The target is a bacterial CYTH domain-containing protein.

Target sequence: MPLEIERKFLLEAFEPPETAVRQHIEQGYIAIKDDGTEVRLRRIGGSCVLGVKRKASGAGSPVRIEVERELGEQEFTELWPATEGARLVKERYTFDASGVTVYADVYQGELAGLRTVEVEFGSEAEAAAFSAPEWFGAEITGVKAYKNQTLATGGLPNS

Starting binder: GRRRFFEELAELLKNPEALRKYLESYPDPEEFAEKIMLAILYDALGDDDAERVAEILGLRPEER

The two are predicted to dock like this:
């Protein structure tokens, strides 16, 4: 479904469970609009994907519209140069914890040291009711400095 | 065409619960997702670039 409802947190210390699926992600942005609307390319686990994302409602909402489509390798290679200057690399660990699917990302390159965790929900009510486990760090849902499009173009926020 | 679809999408986006219900009853959810993708591509890239990307993705162009 094209609705994405998520909350995002920093991750201070992380040891993935043995059940985690690890995937290498190379990601770049073809377009980023002022309202946060984006067109992105991603290589993940050997698959090439083009995605579009935009806000579903007003500022601060965890709800987004997201649609993705797979590409062939040749088509990805044709489009990839358009992402110059707007790229990031991370390792994603996917696993279930506390009744939710967890996406833990360990960033690399110029973003090394950053780790985040995202949780997706079936509804806004479920997102609002979610109590983060103690091993989650500070919540960064909707914080512009930690959006991937911002990280890809501007790097880590100032300390 | 695209203008009418954008207007319909904009109304649905104001209420995520309404969008969810609409999607649950939509005869071809894959077709709806393709329409959303096309709408966002045109919004973000402009006509020429969006048409090129849609062609690469094998998406059906909307009737004008």
């Amino acid at each position: 479904m094209p609705l994405e409802i998520e909350r995002k947190f920093l991750l201070e210390a992380f040891e993935p469970p043995e059940t985690a699926v690890r995937q290498h992600i190379e990601q770049g942005y073809i377009a980023i609009k002022d309202d946060g609307t984006e067109v992105r390319l991603r290589r993940i686990g050997g698959s090439c994907v083009l995605g579009v994302k935009r806000k579903a409602s007003g500022a601060g909402s965890p709800v987004r519209i997201e649609v993705e489509r797979e590409l062939g390798e040749q088509e990805f290679t044709e489009l990839w140069p358009a992402t110059e200057g707007a790229r990031l690399v991370k390792e994603r660990y996917t696993f279930d914890a506390s009744g939710v699917t967890v996406y833990a990302d360990v960033y690399q390159g110029e973003l090394a040291g950053l780790r985040t965790v995202e949780v997706e929900f079936g509804s806004e009510a479920e997102a609002a009711a979610f109590s983060a486990p103690e091993w989650f760090g500070a919540e960064i849902t909707g914080v512009k400095a930690y959006k991937n499009q911002t990280l890809a173009t501007g790097g880590l926020p100032n300390s | 065409g695209r203008r009418r679809f954008f207007e319909e999408l904009a109304e649905l986006l104001k209420n995520p619960e309404a969008l969810r219900k609409y999607l649950e009853s939509y005869p071809d959810p894959e077709e709806f997702a393709e329409k959303i993708m096309l709408a966002i591509l045109y919004d973000a890239l402009g006509d020429d670039d969006a048409e090129r990307v849609a062609e690469i993705l094998g998406l059906r162009p909307e009737e004008r």

All structures here are modeled, and every verdict on binding is a prediction from a computed interface score, not a measurement.

## Variant 1

The swaps are Leu19 to Trp in binder helix 2 and Met37 to Val in helix 3. Leu19 touches target Leu3, while Met37 lies across target Val52, Val67, Glu68 and Arg69. The result is a predicted loss. The binder shifts, Trp19 meets target Pro2, and Val37 keeps only the two target valines, probably lacking methionine's reach.

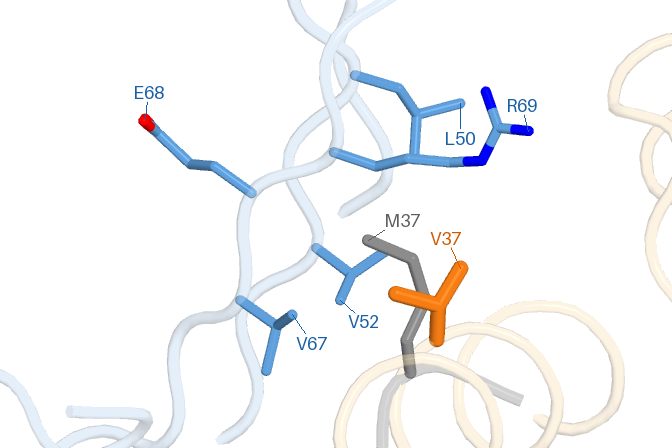
Met37 to Val near target Val52, Val67, Glu68 and Arg69, with the old side chain gray, the new one orange and the target blue. These views use one predicted model apiece and draw its polar contacts as dashes; the text goes by what most predictions agree on, which may be fewer bonds.

## Variant 2

Binder Leu13, which rests on target Arg54, Ala56 and Ile65 from helix 1, changes to Tyr. Glu55 to Arg and Pro61 to Phe alter residues without lasting target contacts. This is a better predicted binder and becomes the parent sequence. Tyr13 leaves target Arg54 but adds Pro2 and Leu3, hydrogen-bonding to the Pro2 backbone. The other new residues make no stable contact, so the hydroxyl-tipped ring is the likeliest contributor, though it is not tested alone.

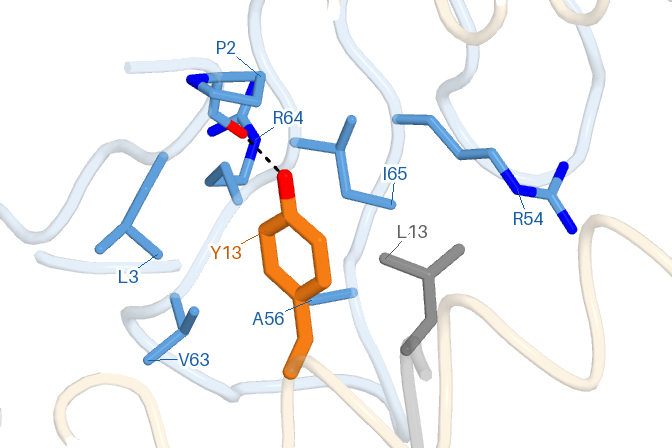
Leu13 to Tyr among target Pro2, Leu3, Arg54, Ala56 and Ile65.

## Variant 3

Tyr13 to Trp replaces that ring. Leu45 to Phe and Ile56 to Gln change the binder's contacts with target Val39 and with Glu75 and Leu79, respectively. A large predicted loss follows, and no reliable complex emerges. The missing hydroxyl, added bulk or reduced hydrophobic packing could each matter.

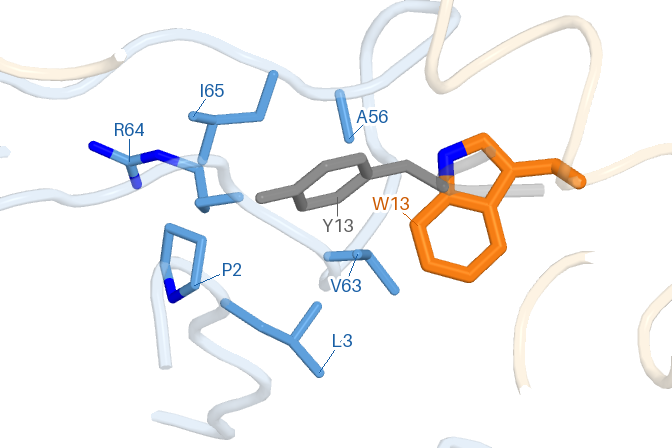
Tyr13 to Trp, overlaid on the parent pose near target Pro2, Leu3 and Ile65.

## Variant 4

Glu34 to Gln, Asp43 to Glu and Arg52 to Asn alter the binder's salt-bridge partners for target Arg69, Lys33 and Arg54, and Glu78, respectively. The variant is inferior by the score. Gln34 only grazes its partner, Asn52 loses contact, and Glu43 keeps target Arg54 but releases Lys33. Neutral amides cannot form salt bridges, and the shorter aspartate may fit better between two positive residues.

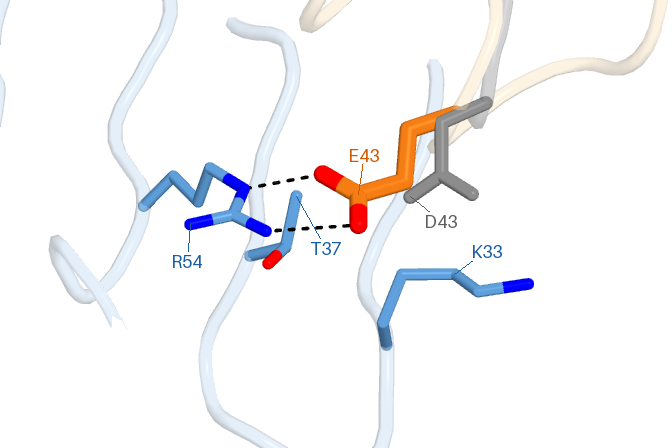
Asp43 to Glu beside target Lys33, Thr37 and Arg54.

## Variant 5

Pro16 to Tyr and Ala44 to Trp enlarge binder residues that sit against target Leu3 and Ile5, and Lys33, respectively. This is a much poorer predicted binder, with no dependable placement on the target. Either site may lack room for an aromatic ring.

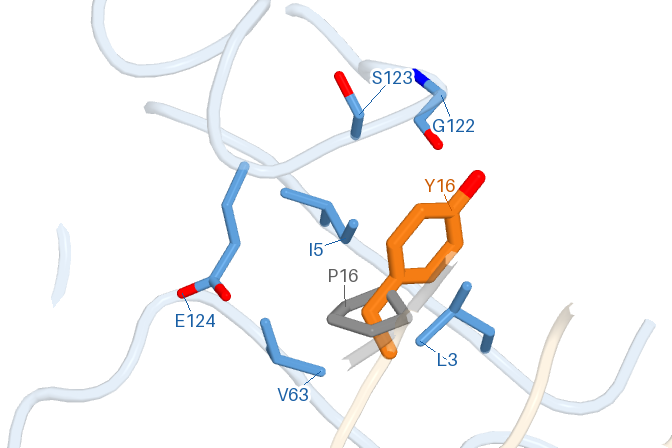
Pro16 to Tyr, overlaid on the parent pose near target Leu3, Ile5 and Val63.

## Variant 6

The binder takes Phe6 to Tyr, Arg20 to His and Leu45 to Ile. Phe6 touches target Arg54, Arg20 touches Met1 and hydrogen-bonds to the Gly122 backbone, and Leu45 rests on Val39. The predicted loss is large. Tyr6 keeps its contact, but His20 has none that persists and Ile45 merely brushes the target. Histidine's shorter reach and isoleucine's earlier branch may both loosen the fit.

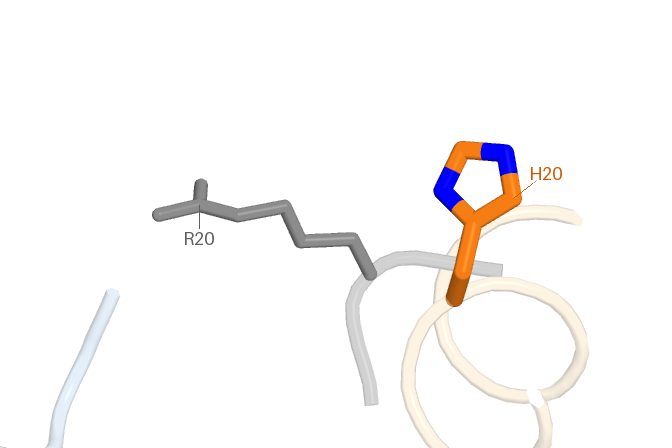
Arg20 to His, with the parent overlaid on the new pose and no target residue close enough to draw.

## Variant 7

Ala10 to Leu and Glu17 to Leu change binder residues that skim target Ala56 and Ser123. By the score, the variant is inferior. Leu10 just reaches target Arg54, Leu17 finds no partner, and binder Tyr13 loses its hydrogen bond. The extra hydrophobic surface apparently has little to pack against.

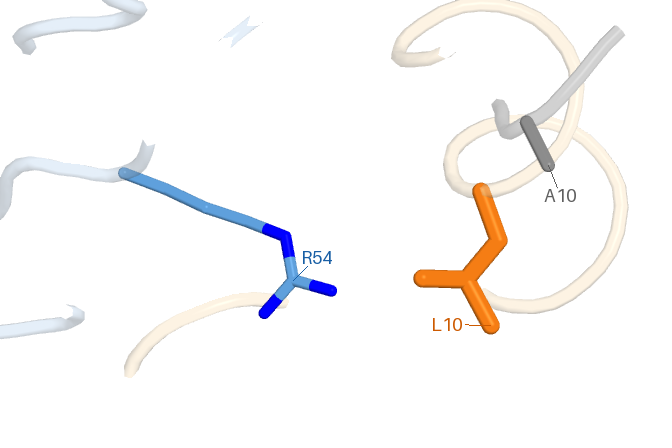
Ala10 to Leu near target Arg54, with the parent overlaid on the new pose.

## Variant 8

Lys14 to Phe replaces a glancing contact with target Glu124, and Glu34 to Arg reverses the charge paired with target Arg69. Predicted binding suffers a large loss. Phe14 grazes target Ala56, Arg34 holds no contact, and binder Tyr13 again loses its hydrogen bond. Facing one arginine with another is probably unfavorable.

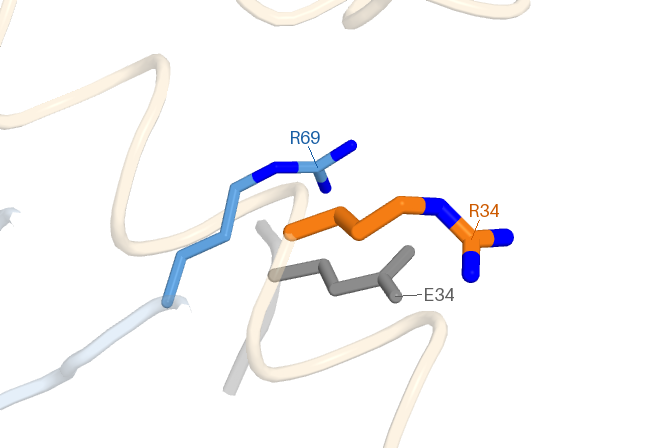
Glu34 to Arg with target Arg69.

## Variant 9

Ala10 to Met and Ala44 to Phe enlarge the binder alanines beside target Ala56 and Lys33. The variant is far inferior by the score, and its docking is uncertain. As in variant 5, a ring at binder position 44 accompanies a large drop, suggesting crowding, although Met10 may contribute.

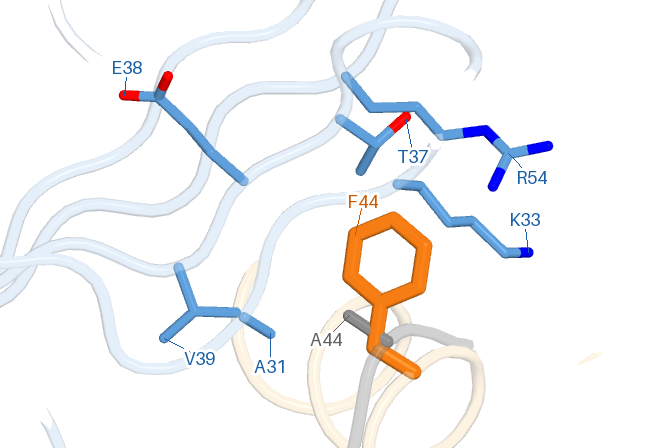
Ala44 to Phe near target Ala31, Lys33, Val39 and Arg54.

## Variant 10

The swaps are Tyr13 to Leu, at the contact with target Pro2 and Leu3; Met37 to Val, over target Val52 and Val67; and Leu57 to Phe, against target Leu50. They bring a large predicted loss, without a trustworthy pose. Blame cannot be assigned, but the first two plausibly sacrifice a hydrogen bond and packing.

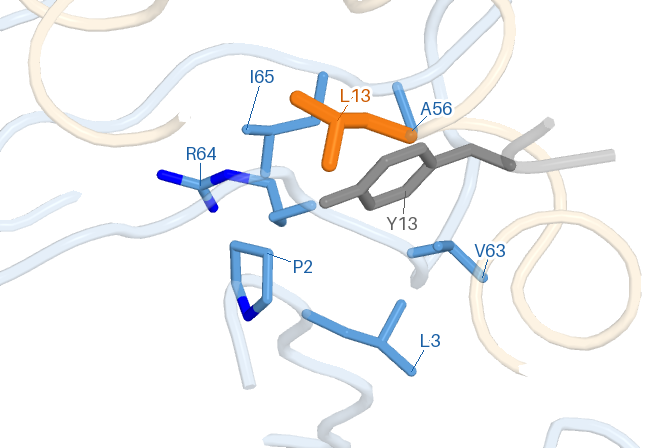
Tyr13 to Leu, overlaid on the parent pose near target Pro2, Leu3 and Ile65.

## Variant 11

Ala33 to Glu changes a binder helix 3 residue lying on target Val67, while Glu63 to Ala changes a loop residue with no regular contact. The pair gives a predicted gain and is carried into the new parent sequence. Glu33 packs against target Pro2 and takes over from binder Glu34 in the salt bridge to Arg69. Ala63 stays clear, so the glutamate's reach and charge are the likelier explanation.

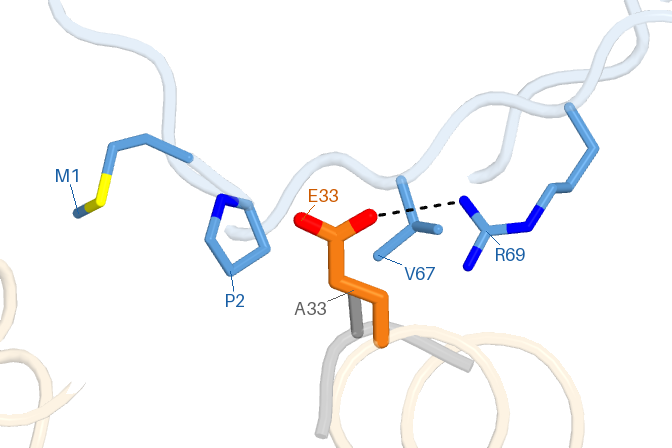
Ala33 to Glu near target Met1, Pro2, Val67 and Arg69.

## Variant 12

Leu23 to Thr and Leu45 to Val shorten binder residues covering target Met1 and Pro2, and Val39, respectively. The outcome is a far poorer predicted binder. Thr23 loses contact, Val45 only brushes target Ile30 and Ala31, and binder Tyr13 leaves target Pro2 and Leu3. Both leucines probably supply useful hydrophobic reach.

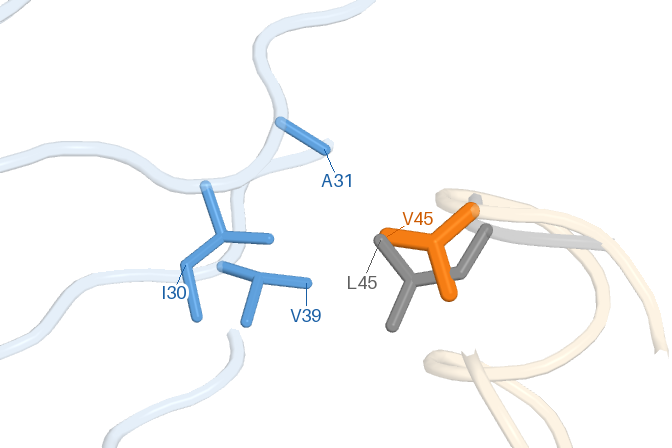
Leu45 to Val near target Ile30, Ala31 and Val39.

## Variant 13

Ala10 to Gly, Lys14 to Arg and Leu59 to Lys come together. The first two binder residues skim target Ala56 and Glu124, and the third has no settled contact. A large predicted loss results. Arg14 hydrogen-bonds to the backbone of target Ser57, but binder Arg20, Leu23 and Asp43 each lose packing. Glycine may also destabilize helix 1.

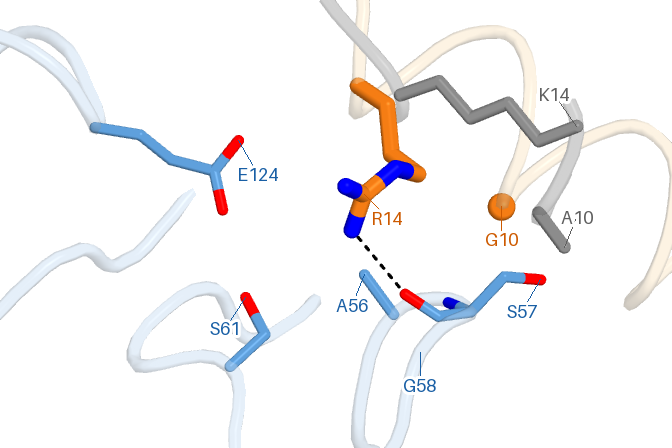
Lys14 to Arg and Ala10 to Gly near target Ala56, Ser57 and Glu124.

## Variant 14

Leu57 to Ile alters the binder's helix 4 contact with target Leu50. Arg52 to Leu and Arg60 to Ala replace residues without persistent contacts in this parent. The variant is a poorer predicted binder. Ile57 adds target Arg69 and Leu71, including a backbone hydrogen bond to Arg69. However, binder Glu33 cedes its salt bridge to Glu34, and Leu45 leaves target Val39, which may offset those additions.

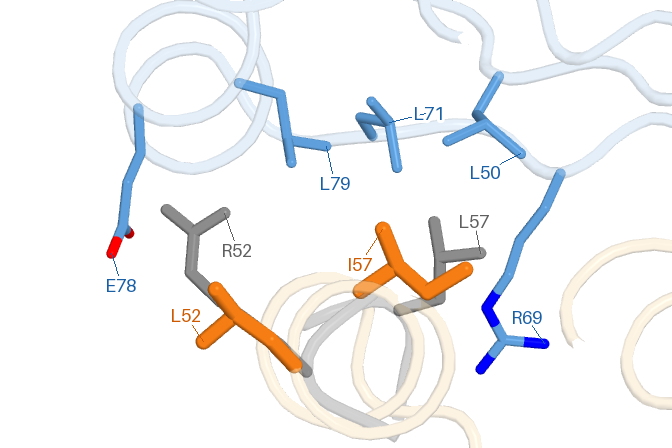
Leu57 to Ile and Arg52 to Leu near target Leu50, Arg69, Leu71 and Glu78.

## Variant 15

Ala10 to Leu and Leu45 to Met revisit the binder positions beside target Ala56 and Val39. This yields a predicted loss. Both new side chains touch only lightly, and binder Asp43 loses its salt bridge to target Arg54 while lying near the like-charged Asp35. Leucine's shape seems to suit position 45 better than length alone.

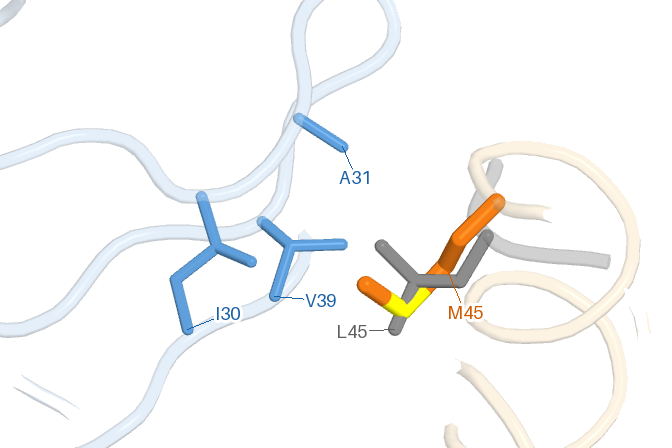
Leu45 to Met near target Ile30, Ala31 and Val39.

## Variant 16

Lys14 to Arg, at the light contact with target Glu124, joins Leu57 to Ile, against target Leu50, and Arg60 to Ala, in the binder's loop. The score rates this variant inferior. Arg14 finds no partner and Ile57 adds the same contacts as in variant 14. Binder Glu33 and Leu45 again lose target Arg69 and Val39, suggesting that the shared swaps disturb helix 3.

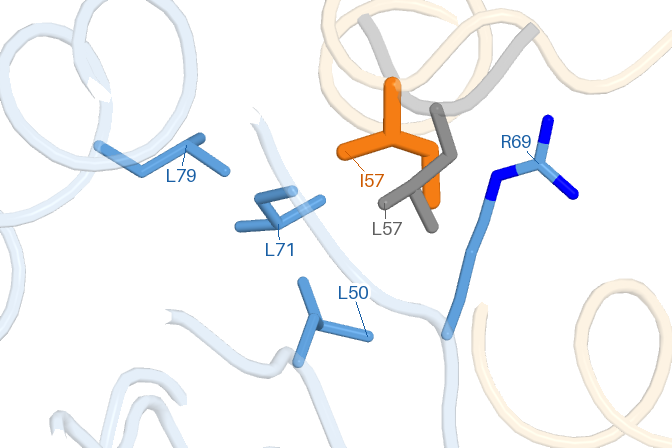
Leu57 to Ile near target Leu50, Arg69, Leu71 and Leu79.

## Variant 17

Ala10 to Gly removes a methyl group near target Ala56, and Tyr13 to Leu replaces the ring spanning target Pro2, Leu3, Ala56 and Ile65. The result is a poorer predicted binder. Gly10 has no stable contact, and Leu13 retains only target Ile65. This fits a role for tyrosine's ring and hydroxyl, though the glycine may share the blame.

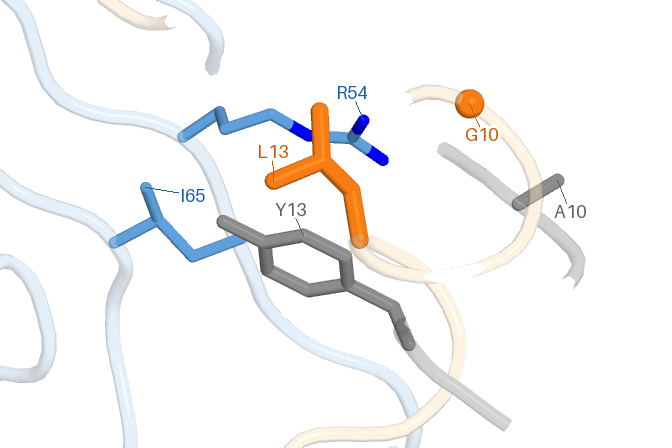
Tyr13 to Leu and Ala10 to Gly near target Arg54 and Ile65, with the parent overlaid on the new pose.

## What the predictions favor

The best design is variant 11, a far better predicted binder than the start, with a confidently modeled interface. It carries Leu13 to Tyr, Ala33 to Glu, Glu55 to Arg, Pro61 to Phe and Glu63 to Ala.

Final binder: GRRRFFEELAELYKNPEALRKYLESYPDPEEFEEKIMLAILYDALGDDDAERVARILGLRFEAR

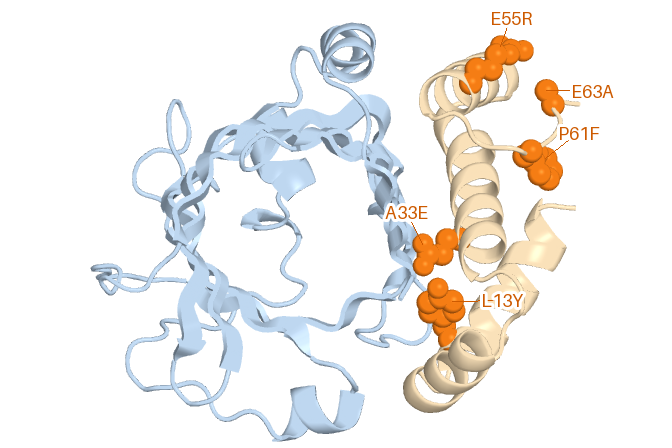
The final complex, with the target pale blue, the binder pale orange and side chains that differ from the start as orange spheres.

Because the swaps come in groups, preferences at single positions are inferences. The predictions favor a hydrophobic face on binder helix 3, with Ile36, Met37, Ile40, Leu41 and Leu45 covering target Val39, Val52 and Val67. Binder Ile56 and Leu57 extend it to target Leu79 and Leu50. At the target's N-terminus, they favor binder Tyr13 for packing and a backbone hydrogen bond, supported by Leu19, Arg20 and Leu23. Acidic side chains suit the target's positive residues: binder Glu33 for Arg69, and Asp43 for Lys33 and Arg54.

The predictions argue against aromatic bulk at binder position 44, positive charge at 34, shorter side chains at 23 and 37, and the tested replacements for Ala10, Tyr13, Leu45 and Leu57. New contacts offer little predicted benefit when established ones are lost in exchange.